Engineer: How does a small protein hold on to a surface where oily side chains sit among acidic ones? That is the problem at this site on a phosphotyrosine protein phosphatase I domain-containing protein from Bacillaceae.

The target sequence is: MNKTVYFLSSSQQRSLMAEAWAEKLDVSDWSFKSAGWVADGRAEFSVLAMKELCIDISSFPLSRIEMKELGDASVIVAIQDREYDDKIELPSELEEKVIYWNLPNPRKRAATLIEEWVHYQEICDEIAMKVKDLEHLLPQLH

The starting 64-residue minibinder is: MLEEHFIVFLRLLWAATPPLPIDDLEEKRRIRRERDRLTAENQEAVLQIAEDYLRENPGDARPR

Here is the predicted structure of the unmutated complex.
């Protein structure tokens, strides 16, 4: 496990889903981590959405961004809703290894709890697809 | 609807239903849509189920 992909999302909910899906990939040279940049706590909807797929993320650590860890990462995947997320400002020296995923923030887009829950289910599926696409990219990065 | 009550309802629902079919995307989406539609149409019952559970389990922390 020599190279790290670091997933970032506002409150670490979409990035935590991405980490969990990524750990299912068959890429033994890579490890995966996630963090957030807004102190918003754990959204139980993300835990429940993954649980109905038999993926347990309840024990995954919640982390805030640490610049040393981002500097050590081989790839940074920044998950942002372009319309509704607070923008993260990353040092310019990191931008060459940042991949941006424009994905909705369920909590920011929903008017009701049920609508928010529907969005978490949909974003879980979208993230799984993005992570599967990432699997093909990783062997090409050195 | 209160977020805590809805979360309790969802946890009870998962305890009572089989896991979703990850390998059949269309069937998974069909099951989710129908379940979510019924939940939206029956919000009073959803709240009552959660309230009944919490009343019967007063020492229970909110599910994680």
């Amino acid at each position: 496990m020599n190279k790290t992909v670091y997933f970032l999302s506002s409150s670490q909910q979409r990035s935590l889903m991405a980490e969990a899906w990524a750990e299912k990939l068959d890429v033994s040279d890579w490890s995966f981590k996630s963090a957030g940049w807004v102190a918003d706590g754990r959204a139980e909807f993300s835990v429940l959405a993954m649980k109905e797929l038999c993926i347990d993320i309840s024990s995954f650590p919640l982390s805030r961004i640490e610049m040393k860890e981002l500097g050590d990462a081989s790839v940074i995947v920044a998950i942002q809703d372009r319309e509704y997320d607070d923008k993260i400002e990353l040092p310019s020296e990191l931008e060459e290894k940042v991949i941006y995923w424009n994905l909705p923030n369920p909590r920011k887009r929903a008017a009701t709890l049920i609508e928010e829950w529907v969005h978490y289910q949909e974003i879980c599926d979208e993230i799984a697809m993005k992570v599967k696409d990432l699997e093909h990219l990783l062997p090409q990065l050195h | 609807m209160l977020e805590e009550h809805f979360i309790v309802f969802l946890r009870l629902l998962w305890a009572a239903t089989p896991p979703l079919p990850i390998d059949d995307l269309e069937e998974k989406r069909r099951i989710r849509r129908e379940r979510d539609r019924l939940t939206a149409e029956n919000q009073e019952a959803v709240l009552q189920i959660a309230e009944d559970y919490l009343r019967e389990n007063p020492g229970d922390a909110r599910p994680r």

Analyst: A binder has to cover nonpolar target residues such as F45, L48, I114 and W117 while accommodating the charges of E44, E52 and D125. None of these binders has been made or assayed, so structures and outcomes alike are predictions.

Engineer: Take the start as the running best. What does L10→Y do in the binder's first helix?

Analyst: L10 nestles against the target's F45, L48 and W117. Tyrosine underperforms badly in silico, and no reliable binding arrangement emerges. Its ring and hydroxyl probably fit poorly in this nonpolar space.

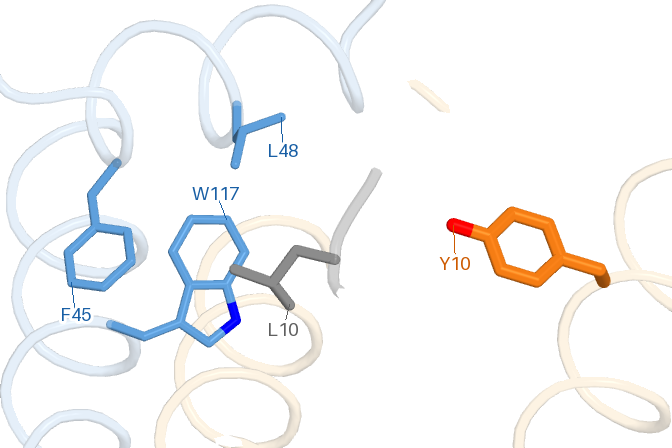
L10→Y is overlaid on the earlier pose, with the old side chain gray, the new one orange and target residues F45, L48 and W117 blue. Here and below, any dashes link polar atoms that lie close in one sampled model; the text follows the consensus of the predictions, so the two can differ.

Engineer: What about D36→N, in the second helix?

Analyst: D36 hydrogen-bonds to the target's W117 and Q121 and rests on V118. Asparagine outperforms it by a wide margin in silico and enters the running best. Those contacts persist, though binder R35 loses its salt bridge to target E52. The likely benefit is keeping the hydrogen bonds without bringing a negative charge to an acidic surface.

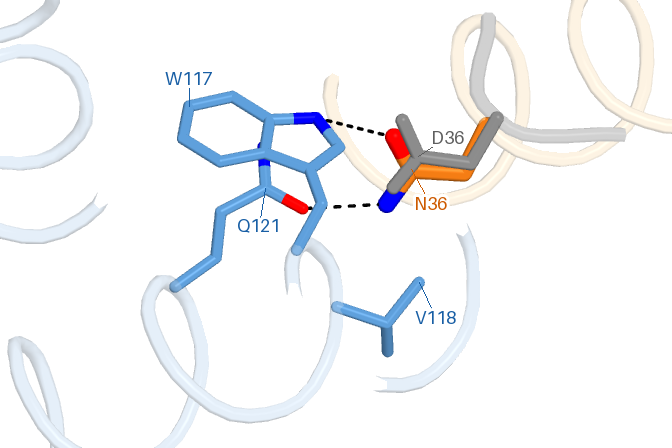
D36→N is shown with target residues W117, V118 and Q121.

Engineer: With N36 carried forward, how does L25→R fare in that helix?

Analyst: L25 only grazes target D125. The replacement underperforms heavily in silico, leaving the binder's placement uncertain. Arginine near an acid might sound attractive, and the faint original contact doesn't explain the loss.

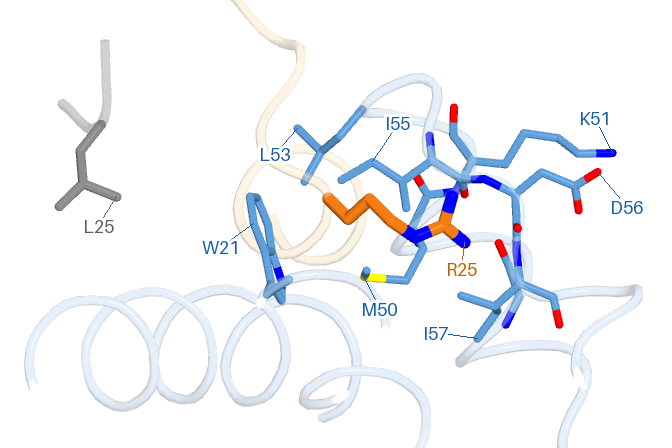
L25→R is overlaid on the earlier pose with target residues W21, V47, M50, K51, L53, I55, D56 and I57.

Engineer: And R11→V, in the first helix?

Analyst: R11 forms a salt bridge with target E44. In silico, valine greatly underperforms, with no dependable complex predicted. It cannot pair with the acid, and its branching near the backbone suits helices poorly, so either could be responsible.

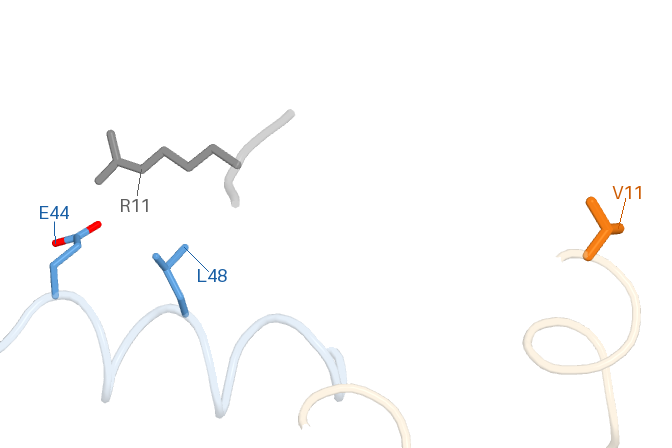
R11→V is overlaid on the earlier pose beside target residues E44 and L48.

Engineer: What happens with R11→Q?

Analyst: This step starts from the same bridge to target E44. The variant performs about level in silico, so the running best keeps R11. Glutamine merely brushes the target's L48 and K51. Binder E3 and W14 gain packing on target F45 and L48 respectively, while binder L10 loses both and L20 loses a backbone hydrogen bond. The bridge seems dispensable, which suggests that valine's trouble lies more in its shape or nonpolar character.

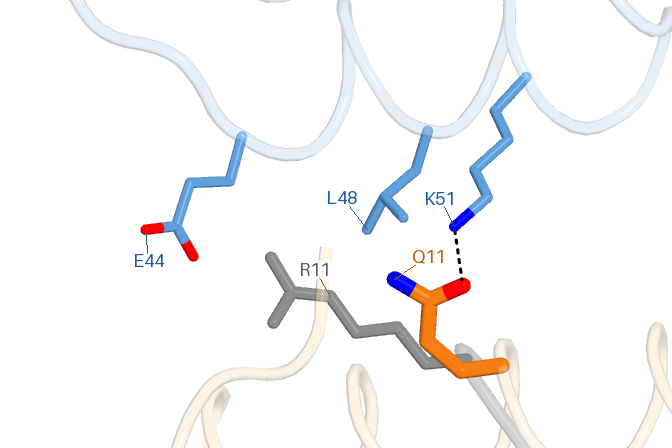
R11→Q is shown with target residues E44, L48 and K51.

Engineer: How about E3→L, near the beginning of that helix?

Analyst: E3 lies against target L113. Leucine underperforms severely in silico, and the binder has no trustworthy pose. That contact offers no clear explanation, although glutamate often stabilizes the amino end of a helix and may do so here.

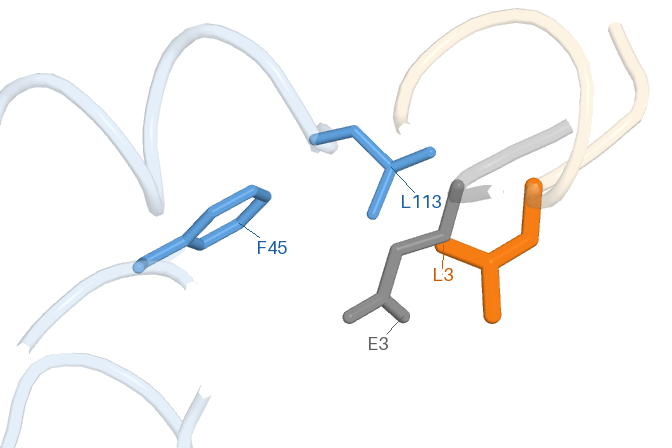
E3→L is shown with target residues F45 and L113.

Engineer: Back in the second helix, what does L25→A do?

Analyst: Again the leucine has just a glancing contact with target D125. Alanine underperforms by a large margin in silico and gives no convincing complex. Since both a small and a long, charged replacement fare poorly, leucine may support the binder's own fold.

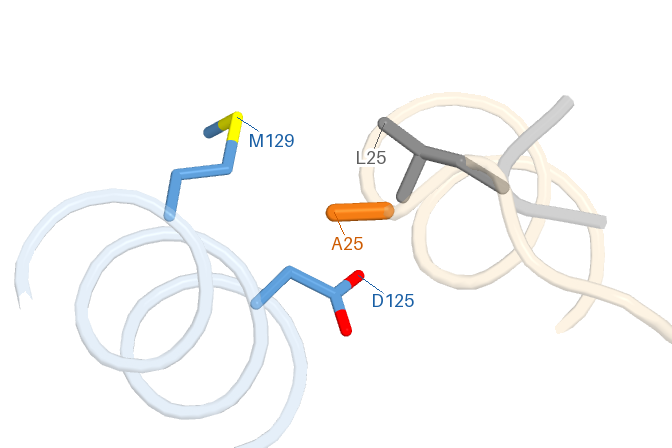
L25→A is overlaid on the earlier pose beside target residues D125 and M129.

Engineer: What comes of the pair L10→F/R32→K?

Analyst: L10 sits on the target's F45, L48 and W117. R32, in the binder's second helix, forms salt bridges with target E52 and D125, hydrogen-bonds to the backbone of A49 and Q121, and leans on Q121. Together the replacements strongly underperform in silico, with no reliable placement. Crowding or lost polar contacts could be the cause, but this step cannot separate them.

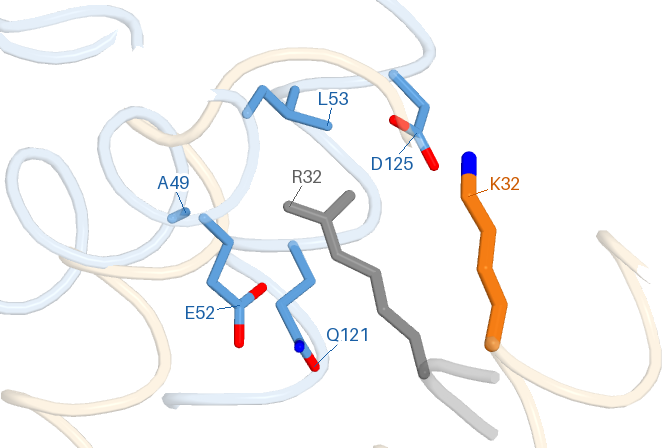
R32→K is overlaid on the earlier pose with target residues A49, E52, L53, Q121 and D125.

Engineer: And P19→K, in the loop between those helices?

Analyst: P19 rests on target C54. The lysine variant markedly underperforms in silico. K19 finds no lasting partner, and hydrogen bonds from binder L20 and R32 to the backbone of target E52 and Q121, respectively, disappear. Proline's rigidity probably holds the loop in a useful shape.

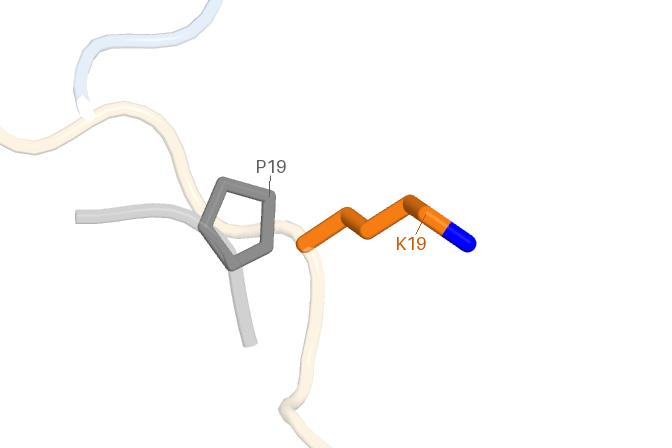
P19→K is shown with the old binder overlaid on the new pose and no target residue near enough to draw.

Engineer: What about W14→I/R32→A?

Analyst: W14, in the first helix, lies over the target's K51 and E52, while R32 has its network around target E52 and D125. In silico this pair underperforms drastically, and its pose is unresolved. Removing arginine's polar contacts is a plausible cause, though neither replacement is isolated.

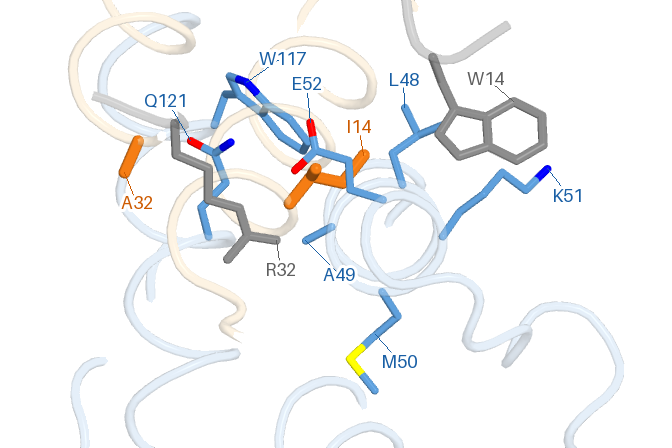
W14→I/R32→A is overlaid on the earlier pose with target residues L48, A49, M50, K51, E52, W117 and Q121.

Engineer: How does L2→Y do, at the binder's amino end?

Analyst: L2 skims target L113. Tyrosine underperforms in silico. It makes similarly little contact with L113, while binder I7 gains packing on target F45. These contacts don't account for the decline.

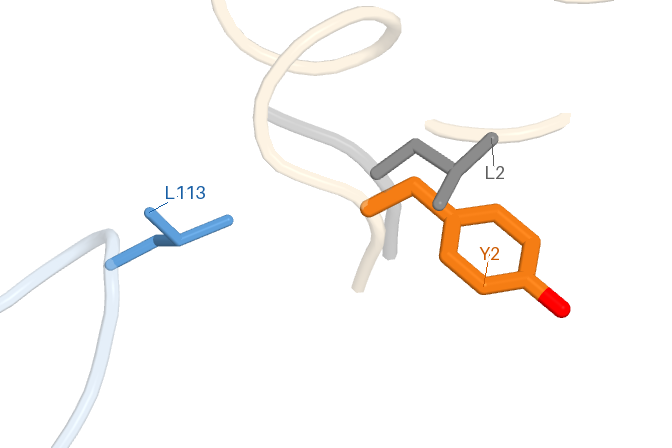
L2→Y is shown with target residue L113.

Engineer: What does N36→E do?

Analyst: N36 hydrogen-bonds to the target's W117 and Q121 and touches V118. Glutamate underperforms sharply in silico, without a credible bound arrangement. It restores the negative charge and adds length. With both acids behind asparagine, a compact, neutral amide seems to suit this spot.

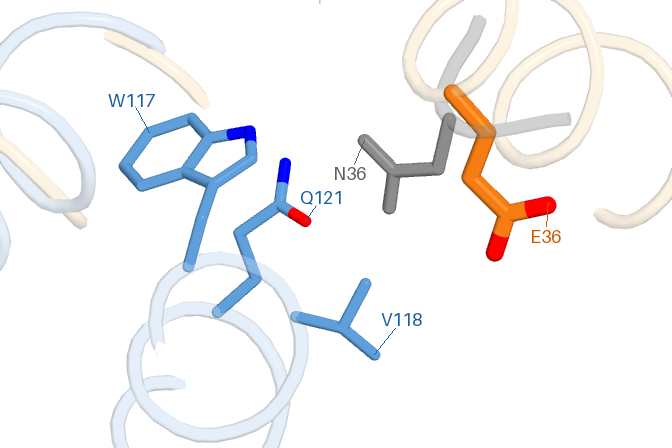
N36→E is overlaid on the earlier pose with target residues W117, V118 and Q121.

Engineer: And Q43→P, in the third helix?

Analyst: Q43 leans on target I114. This replacement underperforms in silico, and proline keeps no consistent contact with the target. Lacking a backbone amide hydrogen, it may also disturb the helix.

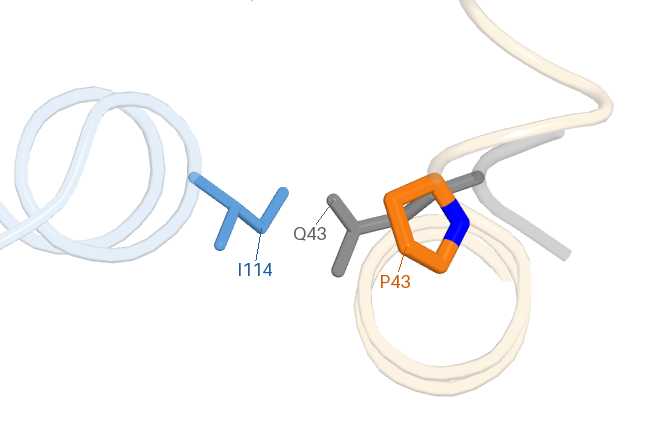
Q43→P is shown with target residue I114.

Engineer: What happens with R32→K alone?

Analyst: Arginine links the target's E52 and D125 with the backbone of A49 and Q121. Lysine substantially underperforms in silico. It retains D125 and the packing on Q121, but loses the E52 bridge and the backbone bonds. The binder also shifts, and its L20 no longer hydrogen-bonds to target E52. Charge alone apparently cannot replace arginine's broad, hydrogen-bonding head. This could suffice to explain the L10→F/R32→K result, leaving phenylalanine's effect unknown.

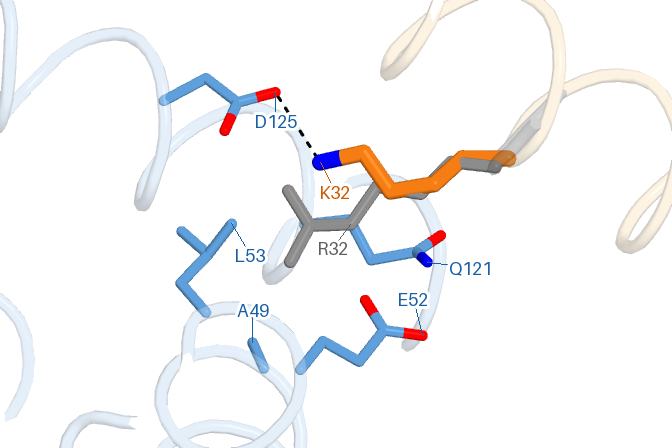
R32→K is shown with target residues A49, E52, L53, Q121 and D125.

Engineer: How about K28→R, one helical turn away?

Analyst: K28 lies along target L53 and forms a salt bridge with D125. Arginine outperforms it in silico and joins N36 in the running best. Both contacts remain. Binder I22 gains packing on target K24 and I55, and binder L25 on target D125, while binder W14 loses target E52. Arginine's longer reach may let the neighboring loop settle more closely.

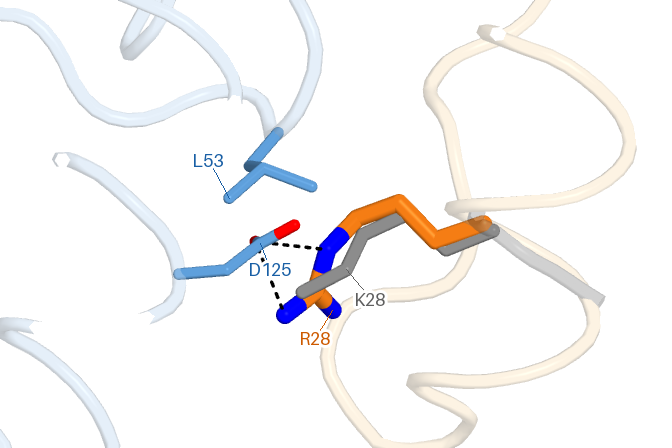
K28→R is shown with target residues L53 and D125.

Engineer: From that design, what does F6→S do in the first helix?

Analyst: F6 fits among the target's F45, L113, I114 and W117. In silico, serine underperforms by a long way. It only brushes L113, although binder W14 regains target E52. A small polar side chain probably leaves this hydrophobic patch uncovered.

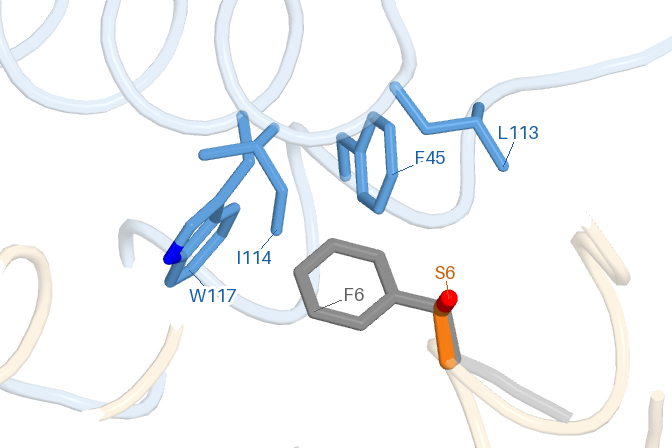
F6→S is shown with target residues F45, L113, I114 and W117.

Engineer: And R32→F?

Analyst: In this running best, R32 bridges target E52 and D125, bonds to the A49 backbone and rests on Q121. Phenylalanine greatly underperforms in silico, keeping only the Q121 packing. Binder I22 loses target K24 and I55, while binder W14 regains E52. Bulk seems no substitute for arginine's polar network.

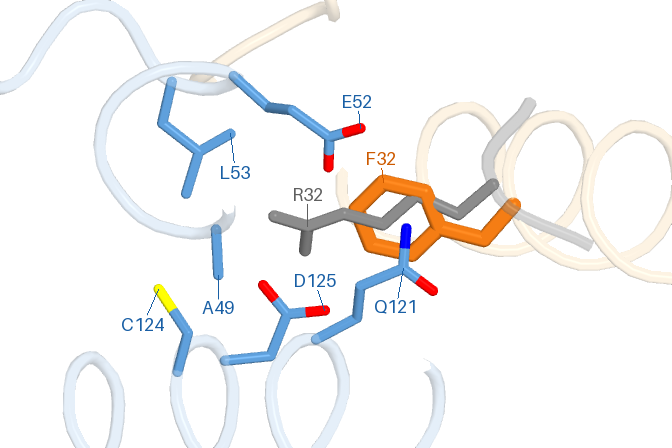
R32→F is shown with target residues A49, E52, L53, Q121, C124 and D125.

Engineer: What comes of I7→Q/L20→A?

Analyst: I7, in the first helix, touches target E44. L20, in the loop, lies against target E52, and their backbones share a hydrogen bond. The pair underperforms heavily in silico. Q7 just grazes target E44, and A20 target E52 and C54. Nearby contacts rearrange: binder P19 moves from target C54 to E52, and binder W14 trades its bond to the target's K51 backbone for packing on L48 and E52. Looser packing is a likely cause, but the blame cannot be divided.

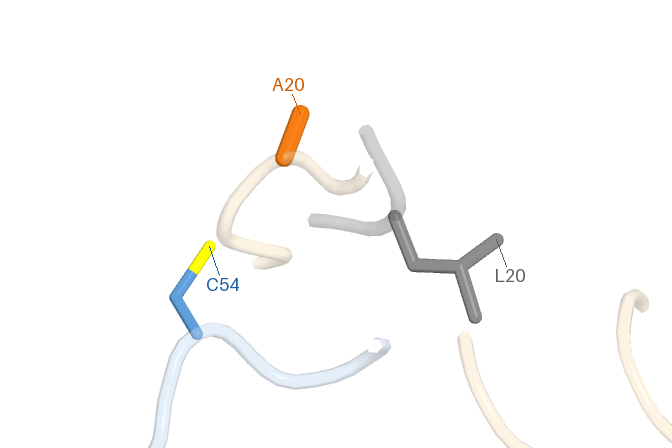
L20→A is shown beside target residue C54, with the old binder overlaid on the new pose.

Engineer: What about W14→I/T39→I?

Analyst: W14 rests on target K51 and hydrogen-bonds to its backbone, while T39, in the second helix, scarcely reaches target I114. This pair outperforms the running best in silico, and both replacements are kept. I14 gives up the hydrogen bond but fits against the target's L48, K51 and E52, and I39 settles on I114. Better nonpolar packing probably helps, though neither replacement can take sole credit. The result also points toward R32→A as the trouble in W14→I/R32→A, albeit in a different background.

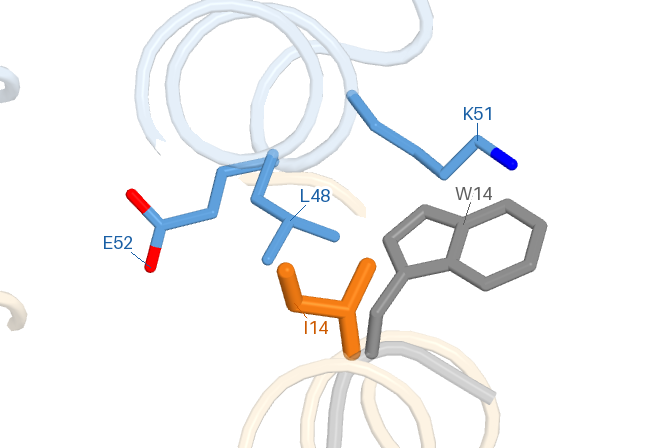
W14→I is shown with target residues L48, K51 and E52.

Engineer: Which design is best overall?

Analyst: The one carrying W14→I/K28→R/D36→N/T39→I, which far outperforms the start in silico and has a confidently predicted interface.

Its sequence is: MLEEHFIVFLRLLIAATPPLPIDDLEERRRIRRERNRLIAENQEAVLQIAEDYLRENPGDARPR

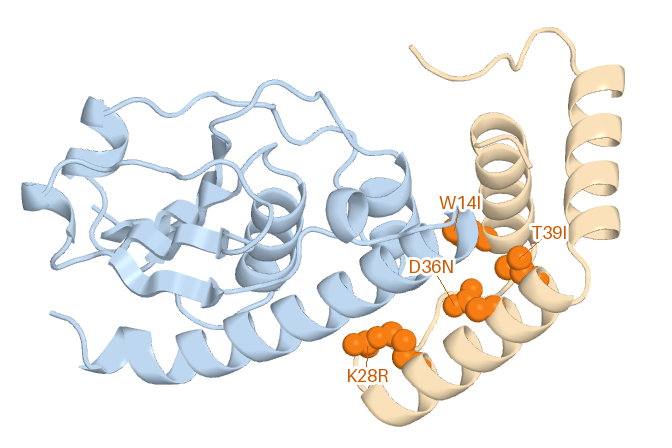
The whole final complex shows the target in pale blue and the binder in pale orange, with side chains that differ from the start as orange spheres.

Engineer: So what does this target want from a binder?

Analyst: The predictions favor nonpolar cover for the target's F45, L48, L113, I114 and W117, supplied by an aromatic ring at binder position 6 and leucine at 10. Isoleucines at 14 and 39 are favored as a pair. For the target's acidic E52 and D125, they favor arginine at binder position 32, with another at 28 sharing D125. Binder position 36 does best with neutral asparagine, hydrogen-bonded to target W117 and Q121. In the binder's loop, P19 appears to position the L20 backbone against target E52.

The predictions argue against acids at binder position 36, tyrosine at 2 or 10, serine at 6, valine at 11, proline at 43, and even lysine in place of R32. They also favor keeping the binder's E3 and L25, whose modest contacts with the target understate the computed cost of replacing them.